A nanobody against a bacterial helicase, mutation by mutation

The surface this binder covers is made mostly of β-strands, with adjoining loops, and it mixes charged, polar and hydrophobic side chains. It belongs to a bacterial helicase, of which the sequence here may be a single domain. The binder is a 126-residue nanobody with the usual three binding loops, CDR1, CDR2 and CDR3. All structures and mutational effects described here are inferred by computation, not measured.

Target sequence: MPKLNTFDVVIRTGARGPGAAPKWSINGFVVDFEQSKGGTGPGETFEGTANPGSFPHTLLIRGPESGAWDIEEARITYFTQGDQPYAVRLGAVTLDADADLNIWYERPQKVFDV

Starting binder: EVQLQASGGGLVQAGGSLRLSCAASGRTDDIYVAAWFRQAPGKEREFVTAIFLLSGITSYTDSVKGRFTISRDNAKNTVYLEMNSLKPEDTAVYYCATQDISAFPSFNSAGVYDYWGQGTQVTVSS

Computed backbone of the complex, before any changes:
Amino acid sequence: MPKLNTFDVVIRTGARGPGAAPKWSINGFVVDFEQSKGGTGPGETFEGTANPGSFPHTLLIRGPESGAWDIEEARITYFTQGDQPYAVRLGAVTLDADADLNIWYERPQKVFDV
Amino acid sequence: EVQLQASGGGLVQAGGSLRLSCAASGRTDDIYVAAWFRQAPGKEREFVTAIFLLSGITSYTDSVKGRFTISRDNAKNTVYLEMNSLKPEDTAVYYCATQDISAFPSFNSAGVYDYWGQGTQVTVSS
Repeated sequence: MPKLNTFDVVIRTGARGPGAAPKWSINGFVVDFEQSKGGTGPGETFEGTANPGSFPHTLLIRGPESGAWDIEEARITYFTQGDQPYAVRLGAVTLDADADLNIWYERPQKVFDV
Repeated sequence: EVQLQASGGGLVQAGGSLRLSCAASGRTDDIYVAAWFRQAPGKEREFVTAIFLLSGITSYTDSVKGRFTISRDNAKNTVYLEMNSLKPEDTAVYYCATQDISAFPSFNSAGVYDYWGQGTQVTVSS
């Protein structure tokens, strides 16, 4: 993909969650979400928007520095230069200090249903 | 549940302008995307434009790019469609629709929208 201008995430937390807003990273650079609402505590839904304005080689939702984050569902909408917006749905995964959520291989699948 | 009220339609000459409104009430905190669709007589309902409410990012069908502008006022839970340089081909019933945060990845298909307003008629005379 040429350039990722913006992406949105909607992430639903299950039984365990850190409570604080997560971070994301692009090409190794860790960044806070620019706009957000909700949270990552148990049962909460987090909405965030990020504006990388760059060409991803890696793109991650970062695991919490301590404890576990049980993600029941994550939805990511990508706004790339020159293309229609594209969205994917990712199923359940648990993140922690050693596990991040990869939201970018060379091109995200158009639909991923759990 | 969400209720949507579309308004602002009317009769206008070609080249003219109209501004449509779509006011949302009820459980509006779960709305992720708002969109406008239109349906001309004898045709299928077609996607016109959408706005992602958190980011403000917009998408337009090709035939309206540069002429139509979607916008939002989050404080009023209202989405607007400003239509300029109107053509007779824009004559249709215009519907607003919303998709909540649990919806499917596609946003330009009518089937992924959970809530619909009643339409407002736009008629463009030559």

Residues are numbered sequentially along each chain, not by an antibody scheme. Every mutation is in the binder, and each candidate is built from, and compared with, the best design so far. At first that is the starting binder, which has no reliably modelled position on the target.

1. With L54K in CDR2 and A103Q in CDR3, affinity for the target will probably decrease. Both mutations replace a nonpolar side chain with a longer, polar one. Neither this candidate nor its parent docks convincingly, so there are no contacts to explain the decline, and the starting design stays.

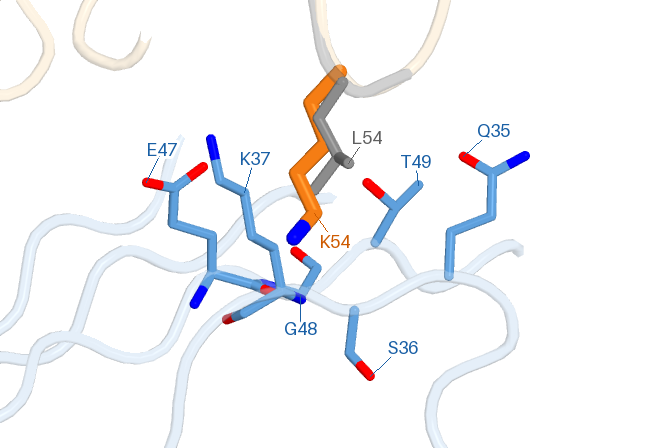
L54K near target Gln35, Ser36, Lys37 and Glu47, with the old side chain in gray, the new one in orange and target residues in blue. Here and below, any dashes link polar atoms that lie close in one sampled model; the discussion ignores those that don't recur across predictions.

2. F107I, in CDR3, may leave the binder about as potent at binding the target as the best design so far. An aromatic ring gives way to a branched aliphatic group. The binder still has no dependable pose, so the tie says little about what this position needs, and Phe107 is kept.

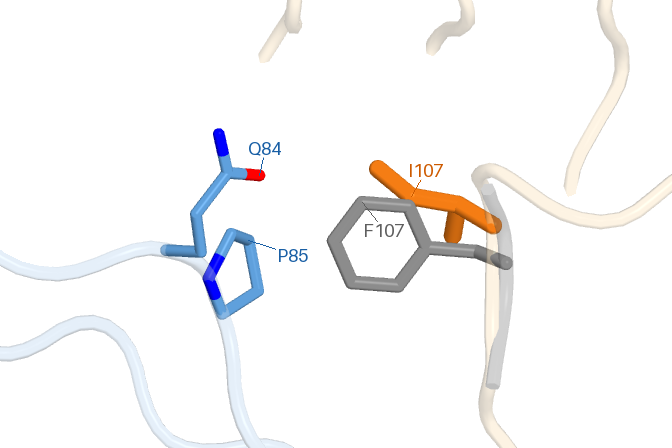
F107I beside target Gln84 and Pro85.

3. The binder bearing L54Y and F107S is predicted to stick to the target less well than the best design so far. CDR2 gains a ring while CDR3 loses one. With the placement still uncertain, the loss cannot be traced to a contact or to either mutation, and both are dropped.

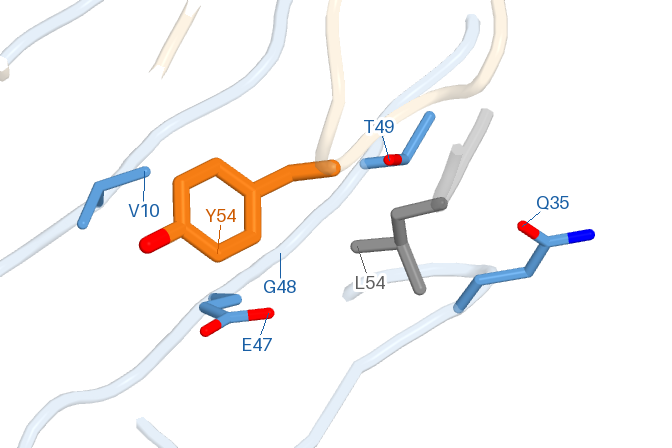
L54Y near target Val10, Gln35, Glu47 and Thr49.

4. The binder bearing Q99E and S106R, both in CDR3, is predicted to outperform the best design so far. A credible pose now appears, in which binder Glu99 forms a salt bridge with target Arg75, and binder Arg106 forms one with target Asp83. Arg106 also lies against the target's Arg107, an awkward meeting of like charges. Complementary charges plausibly fix the loop in place, though the credit cannot be divided between the mutations. Both are carried forward.

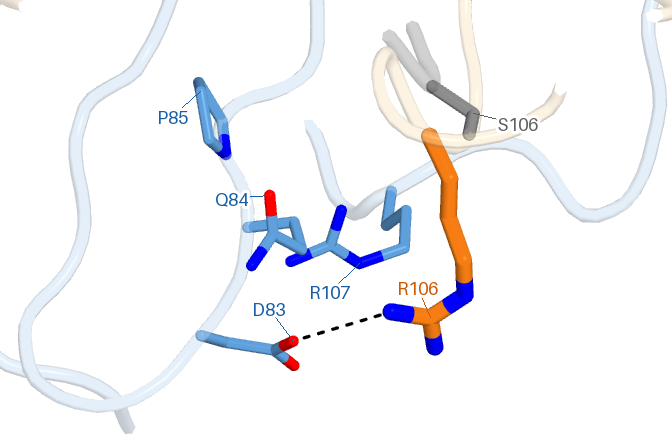
S106R with target Asp83, Gln84, Pro85 and Arg107, the old binder overlaid on the new pose.

5. With F52L in CDR2, predicted affinity falls sharply. Binder Phe52 rests on target Thr77, Phe79 and Pro85, and with leucine there the complex no longer has a trustworthy pose. Leucine is hydrophobic too, so the patch seems to need something more, perhaps a broad, flat ring to lie against the phenylalanine and proline. Phe52 stays.

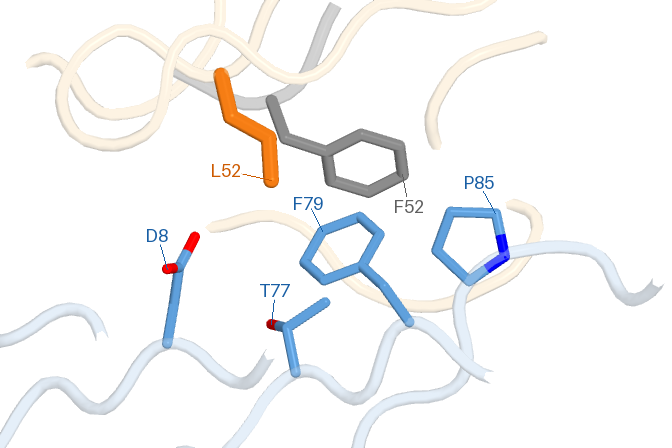
F52L with target Asp8, Thr77, Phe79 and Pro85.

6. F52L together with R106N may render the binder far less potent than the best design so far. The pose again becomes unreliable. Besides losing the ring at 52, the binder gives up the positive charge that pairs with target Asp83. Since F52L alone has a similar effect, the cost of R106N cannot be read from this candidate. Neither is kept.

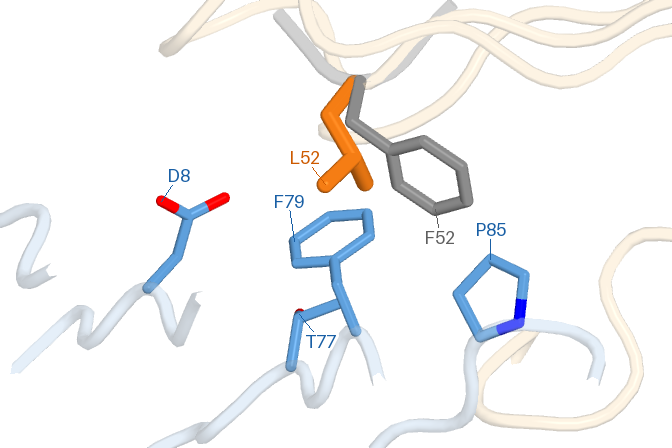
F52L with target Thr77, Phe79 and Pro85, the variant overlaid on the earlier design's pose.

7. The binder bearing F52M is expected to stick to the target much less well than the best design so far. Methionine is long and flexible, yet it also fails to hold a defined pose in place of the ring on target Thr77, Phe79 and Pro85. This strengthens the inference that aromatic shape matters here, and Phe52 is retained.

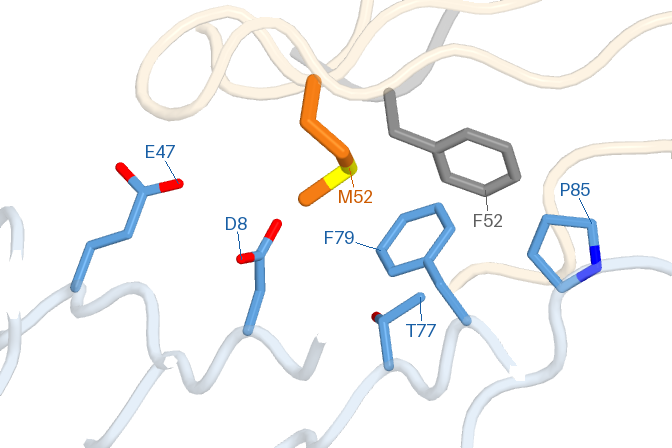
F52M with target Asp8, Glu47, Thr77, Phe79 and Pro85.

8. The binder bearing Y32M in CDR1 and S102T in CDR3 is predicted to underperform the best design so far by a wide margin. Binder Tyr32 sits against target Val10 and hydrogen-bonds to Glu47, whereas binder Ser102 only grazes target Arg89. The candidate has no convincing pose and is discarded. Losing the tyrosine's ring and hydroxyl is a tempting explanation, but the added branch at 102 could also contribute.

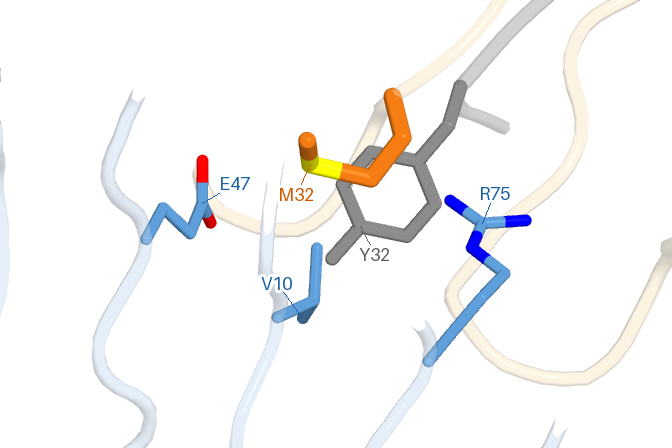
Y32M with target Val10, Glu47 and Arg75.

9. With P105G in CDR3, affinity will probably increase greatly. Binder Pro105 touches target Lys110 and makes a backbone hydrogen bond to target Arg107. With glycine the pose shifts, and position 105 instead pairs backbone to backbone with target Ala87. Glycine has the amide hydrogen that proline lacks and no side chain, which probably lets the loop draw close to that strand.

In the new pose, binder Leu54 moves from target Asp8 to Gly48, binder Ser55 meets target Thr49, and binder Ile101 meets target Val10. Binder Tyr32 loses its hydrogen bond to target Glu47, but binder Arg106 escapes the like charge of target Arg107. P105G is carried forward.

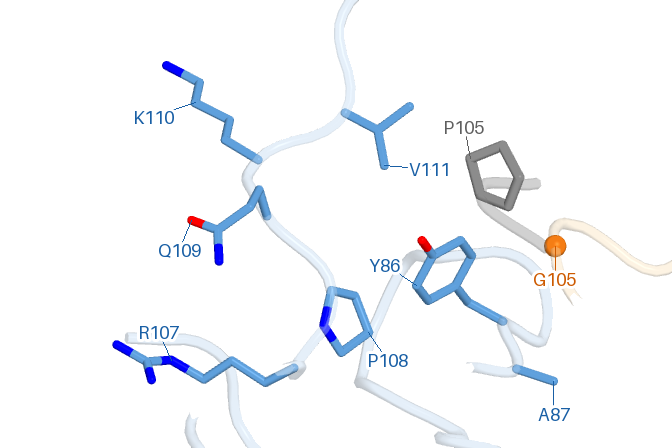
P105G with target Tyr86, Ala87, Arg107 and Lys110.

10. F52W may render the binder more potent than the best design so far. Tryptophan covers the same target residues as phenylalanine, Thr77, Phe79 and Pro85, while nearby binder Leu54 slides from target Gly48 to Ser36. The larger ring system probably covers the patch more fully, which fits the poor showing of leucine and methionine. Trp52 joins the design.

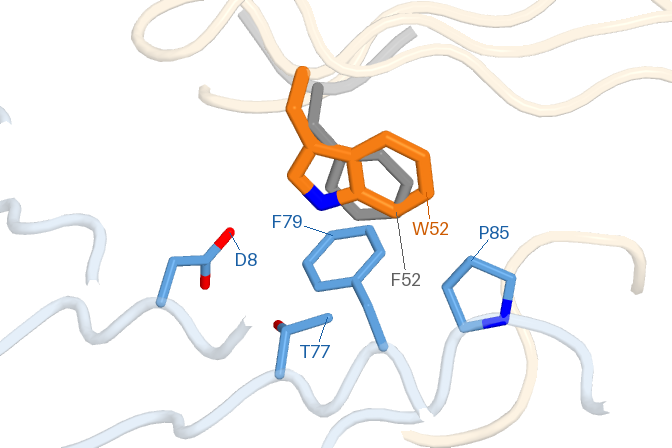
F52W with target Asp8, Thr77, Phe79 and Pro85.

11. The binder bearing D100W and G105V is predicted to stick far less well than the best design so far. Both CDR3 positions bind through their backbones, Asp100 to target Arg75 and Gly105 to target Ala87. With bulkier residues at both, no reliable pose remains. Crowding is a likely cause, though either mutation could be responsible, and both are set aside.

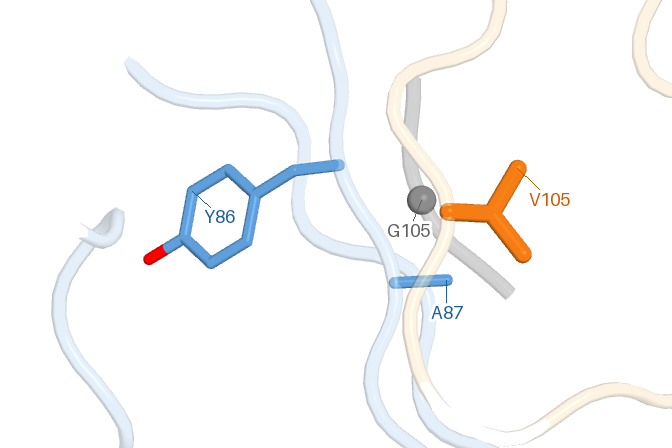
G105V beside target Tyr86 and Ala87.

12. The binder bearing Y32H and F104Q is expected to perform much like the best design so far. Binder His32 keeps the tyrosine's contacts with target Val10 and Glu47 and adds a hydrogen bond to Glu47. Binder Gln104 still touches target Arg89 but, unlike phenylalanine, misses Val88. Binder Trp52 also leaves target Thr77, and binder Ala103 loses its backbone bond to target Arg75. Gains and losses may cancel, or each may be small. The design is unchanged.

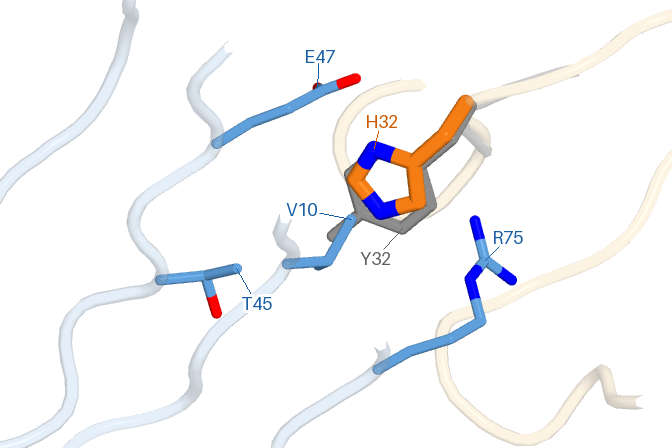
Y32H with target Val10, Thr45, Glu47 and Arg75.

13. With L54Y, this time alone, affinity will probably decrease. Binder Leu54 lies against target Gln35, Ser36 and Glu47. Tyrosine keeps these partners, reaches Lys37 and hydrogen-bonds to the backbone of Ser36. However, binder Tyr32 comes away from target Glu47, and binder Ile57 from target Thr6. The bigger side chain seems to win local contacts at the expense of its neighbours' fit, so leucine stays.

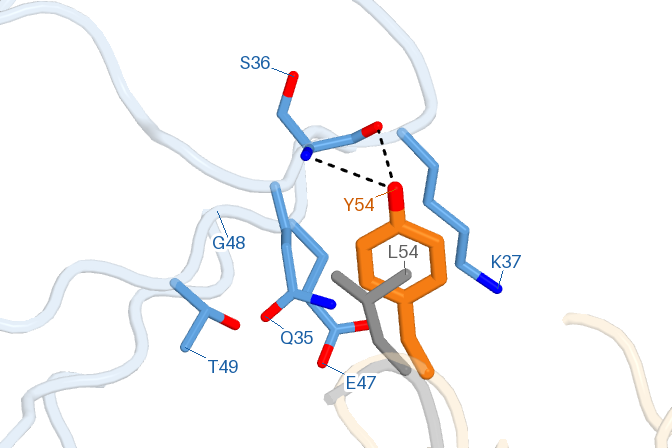
L54Y with target Gln35, Ser36, Lys37 and Glu47.

14. S102R may leave the binder as potent as the best design so far. In the current pose, binder Ser102 makes a backbone hydrogen bond to target Arg89. Arginine loses this and merely brushes target Glu73 and Arg89, forming no salt bridge, while binder Asn108 parts from target Gln84. Those lost contacts appear to be dispensable, but the mutation brings no gain and is not adopted.

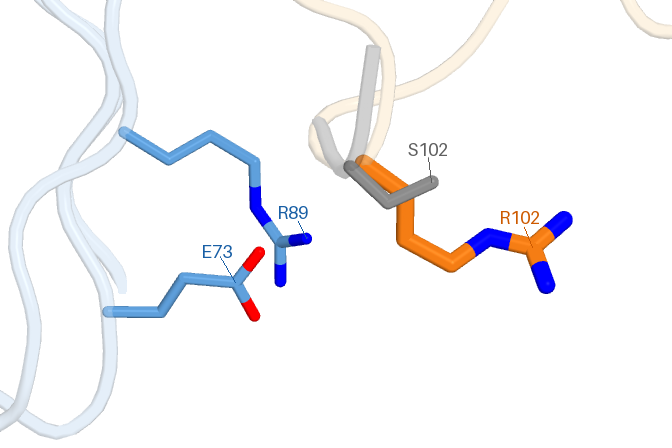
S102R with target Glu73 and Arg89.

15. The binder bearing G105L is predicted to stick far less well than the best design so far. Leucine presses against target Ala87, Val88 and Arg89, but glycine's backbone pairing with Ala87 is gone. Binder Asp100 and Ala103 lose their backbone bonds to target Arg75, and binder Ile101 leaves target Glu73. The side chain probably props CDR3 away from the strands, and the new packing does not make up for it. Gly105 is kept.

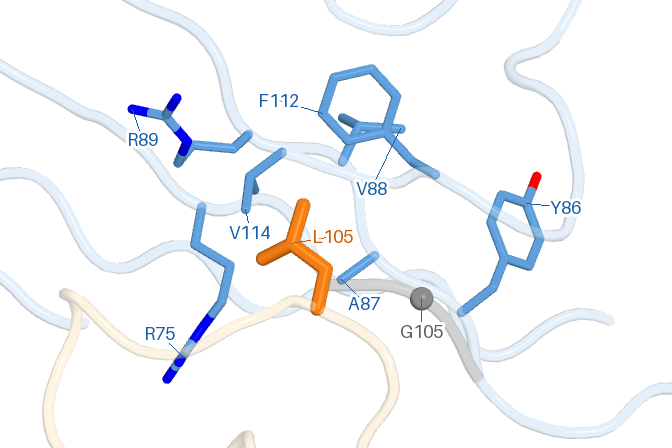
G105L with target Arg75, Tyr86, Ala87, Val88 and Arg89.

16. The binder bearing S102D is predicted to underperform the best design so far. Serine's backbone bond to target Arg89 disappears, and the new carboxylate sits near target Glu73. Binder Phe107 loses its backbone pairing with target Pro85, and binder Asn108 its contact with target Gln84. Arginine at 102 loses the Arg89 and Gln84 contacts without penalty, so charge repulsion and the broken Pro85 pairing are the likelier causes. Serine stays.

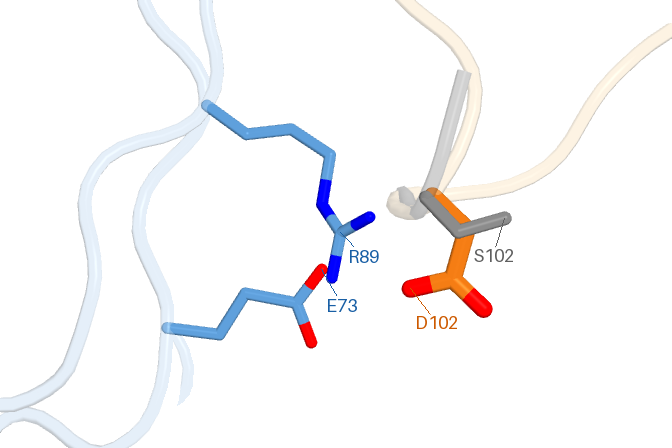
S102D with target Glu73 and Arg89.

17. With I101W and R106I, affinity will probably decrease. Binder Ile101 touches target Val10 and Glu73, and tryptophan extends this to Arg12, Ala74 and Arg75, with backbone bonds to Arg75 and Arg89. Binder Ile106 lies against target Gln84 and Tyr86, but lacks arginine's salt bridge to Asp83 and its hydrogen bonds to the backbones of Gln84 and Gln109. The binder's Asp100 and Phe107 also lose their backbone bonds, and its Asn108 leaves target Gln84. Losing the arginine's polar network may outweigh the added packing, but the two effects are not separable. Both mutations are dropped.

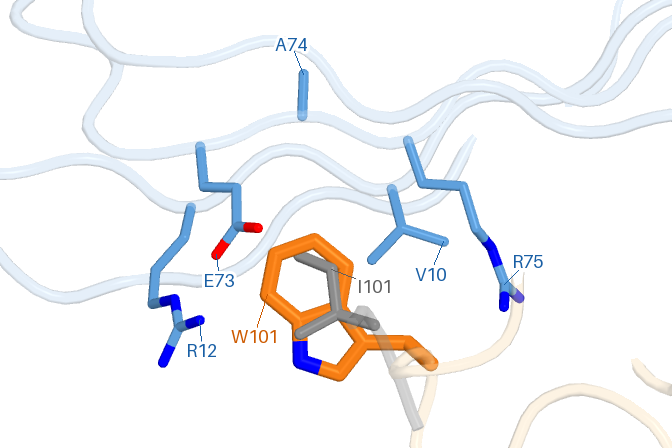
I101W with target Val10, Arg12, Glu73, Ala74 and Arg75.

18. Y32M with I101L may render the binder far less potent than the best design so far. Binder Met32 keeps target Val10 but trades Glu47 for Asp8. Binder Leu101 also keeps Val10, trades Glu73 for Glu47 and makes a backbone bond to target Arg75, while binder Asp100 loses its own. Binder Asp29, Leu54 and Phe104 pick up contacts, but binder Phe107 loses target Thr77 and its backbone pairing with Pro85. The loops seem to settle into a poorer arrangement, and neither mutation is kept. Y32M also appears in candidate 8, which makes it suspect, though it is never tested alone.

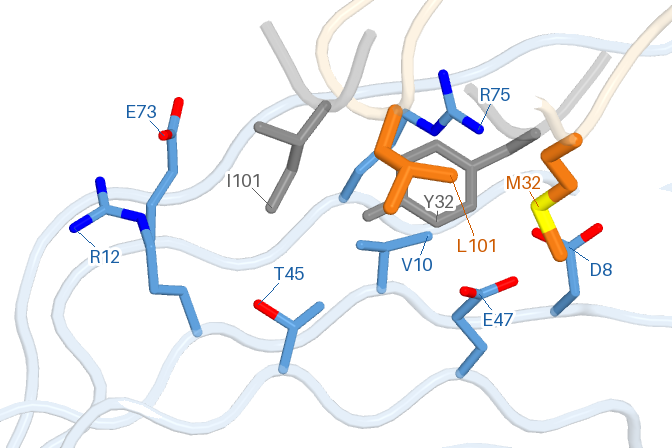
I101L and Y32M with target Asp8, Val10, Glu47, Glu73 and Arg75.

19. The binder bearing I57L, in CDR2, is expected to stick about as well as the best design so far. Both isomers rest on target Thr6 and Phe79, so this spot appears indifferent to where the side chain branches. Isoleucine is retained.

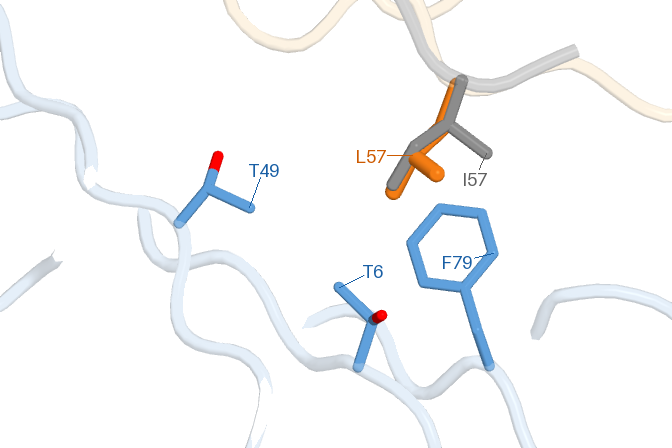
I57L with target Thr6, Thr49 and Phe79.

The best design overall is candidate 10, which carries F52W, Q99E, P105G and S106R. It has a confidently modelled interface and is predicted to bind far better than the starting nanobody.

Final binder: EVQLQASGGGLVQAGGSLRLSCAASGRTDDIYVAAWFRQAPGKEREFVTAIWLLSGITSYTDSVKGRFTISRDNAKNTVYLEMNSLKPEDTAVYYCATEDISAFGRFNSAGVYDYWGQGTQVTVSS

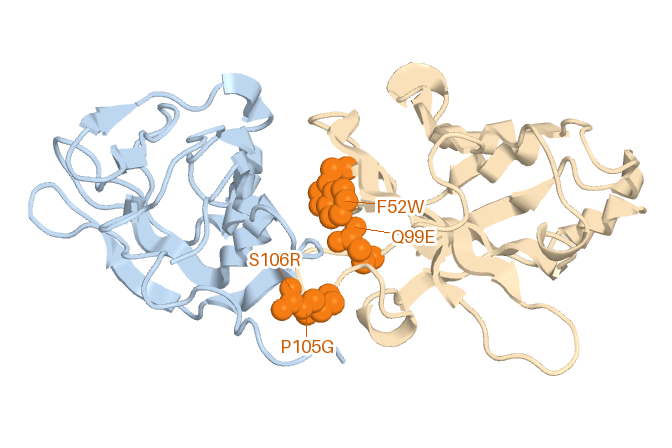
The whole final complex, with the target in pale blue, the binder in pale orange and the side chains that differ from the start as orange spheres.

For this target, the predictions favor a CDR3 that lies close enough to the strands to bind through its backbone. That calls for glycine at binder position 105, paired with target Ala87 and supported by backbone bonds to target Arg75, Pro85 and Arg89. They also favor complementary charges, tested as a pair: glutamate at binder 99 for target Arg75, and arginine at binder 106 for target Asp83. In CDR2 they call for a large aromatic at 52, with tryptophan the best of those tried, over target Thr77, Phe79 and Pro85.

Around this core, the modelled interface suits leucine at binder 54 and either isoleucine or leucine at 57. Binder Ile101 and Phe107 supply further packing, and a ring at 32 facing target Val10 and Glu47 looks prudent, though the evidence for these is less direct. The predictions argue against proline or a bulky side chain at 105, leucine or methionine at 52, tyrosine at 54, and a negative charge at 102 beside target Glu73. Added packing is unlikely to help when it costs CDR3 its backbone hydrogen bonds.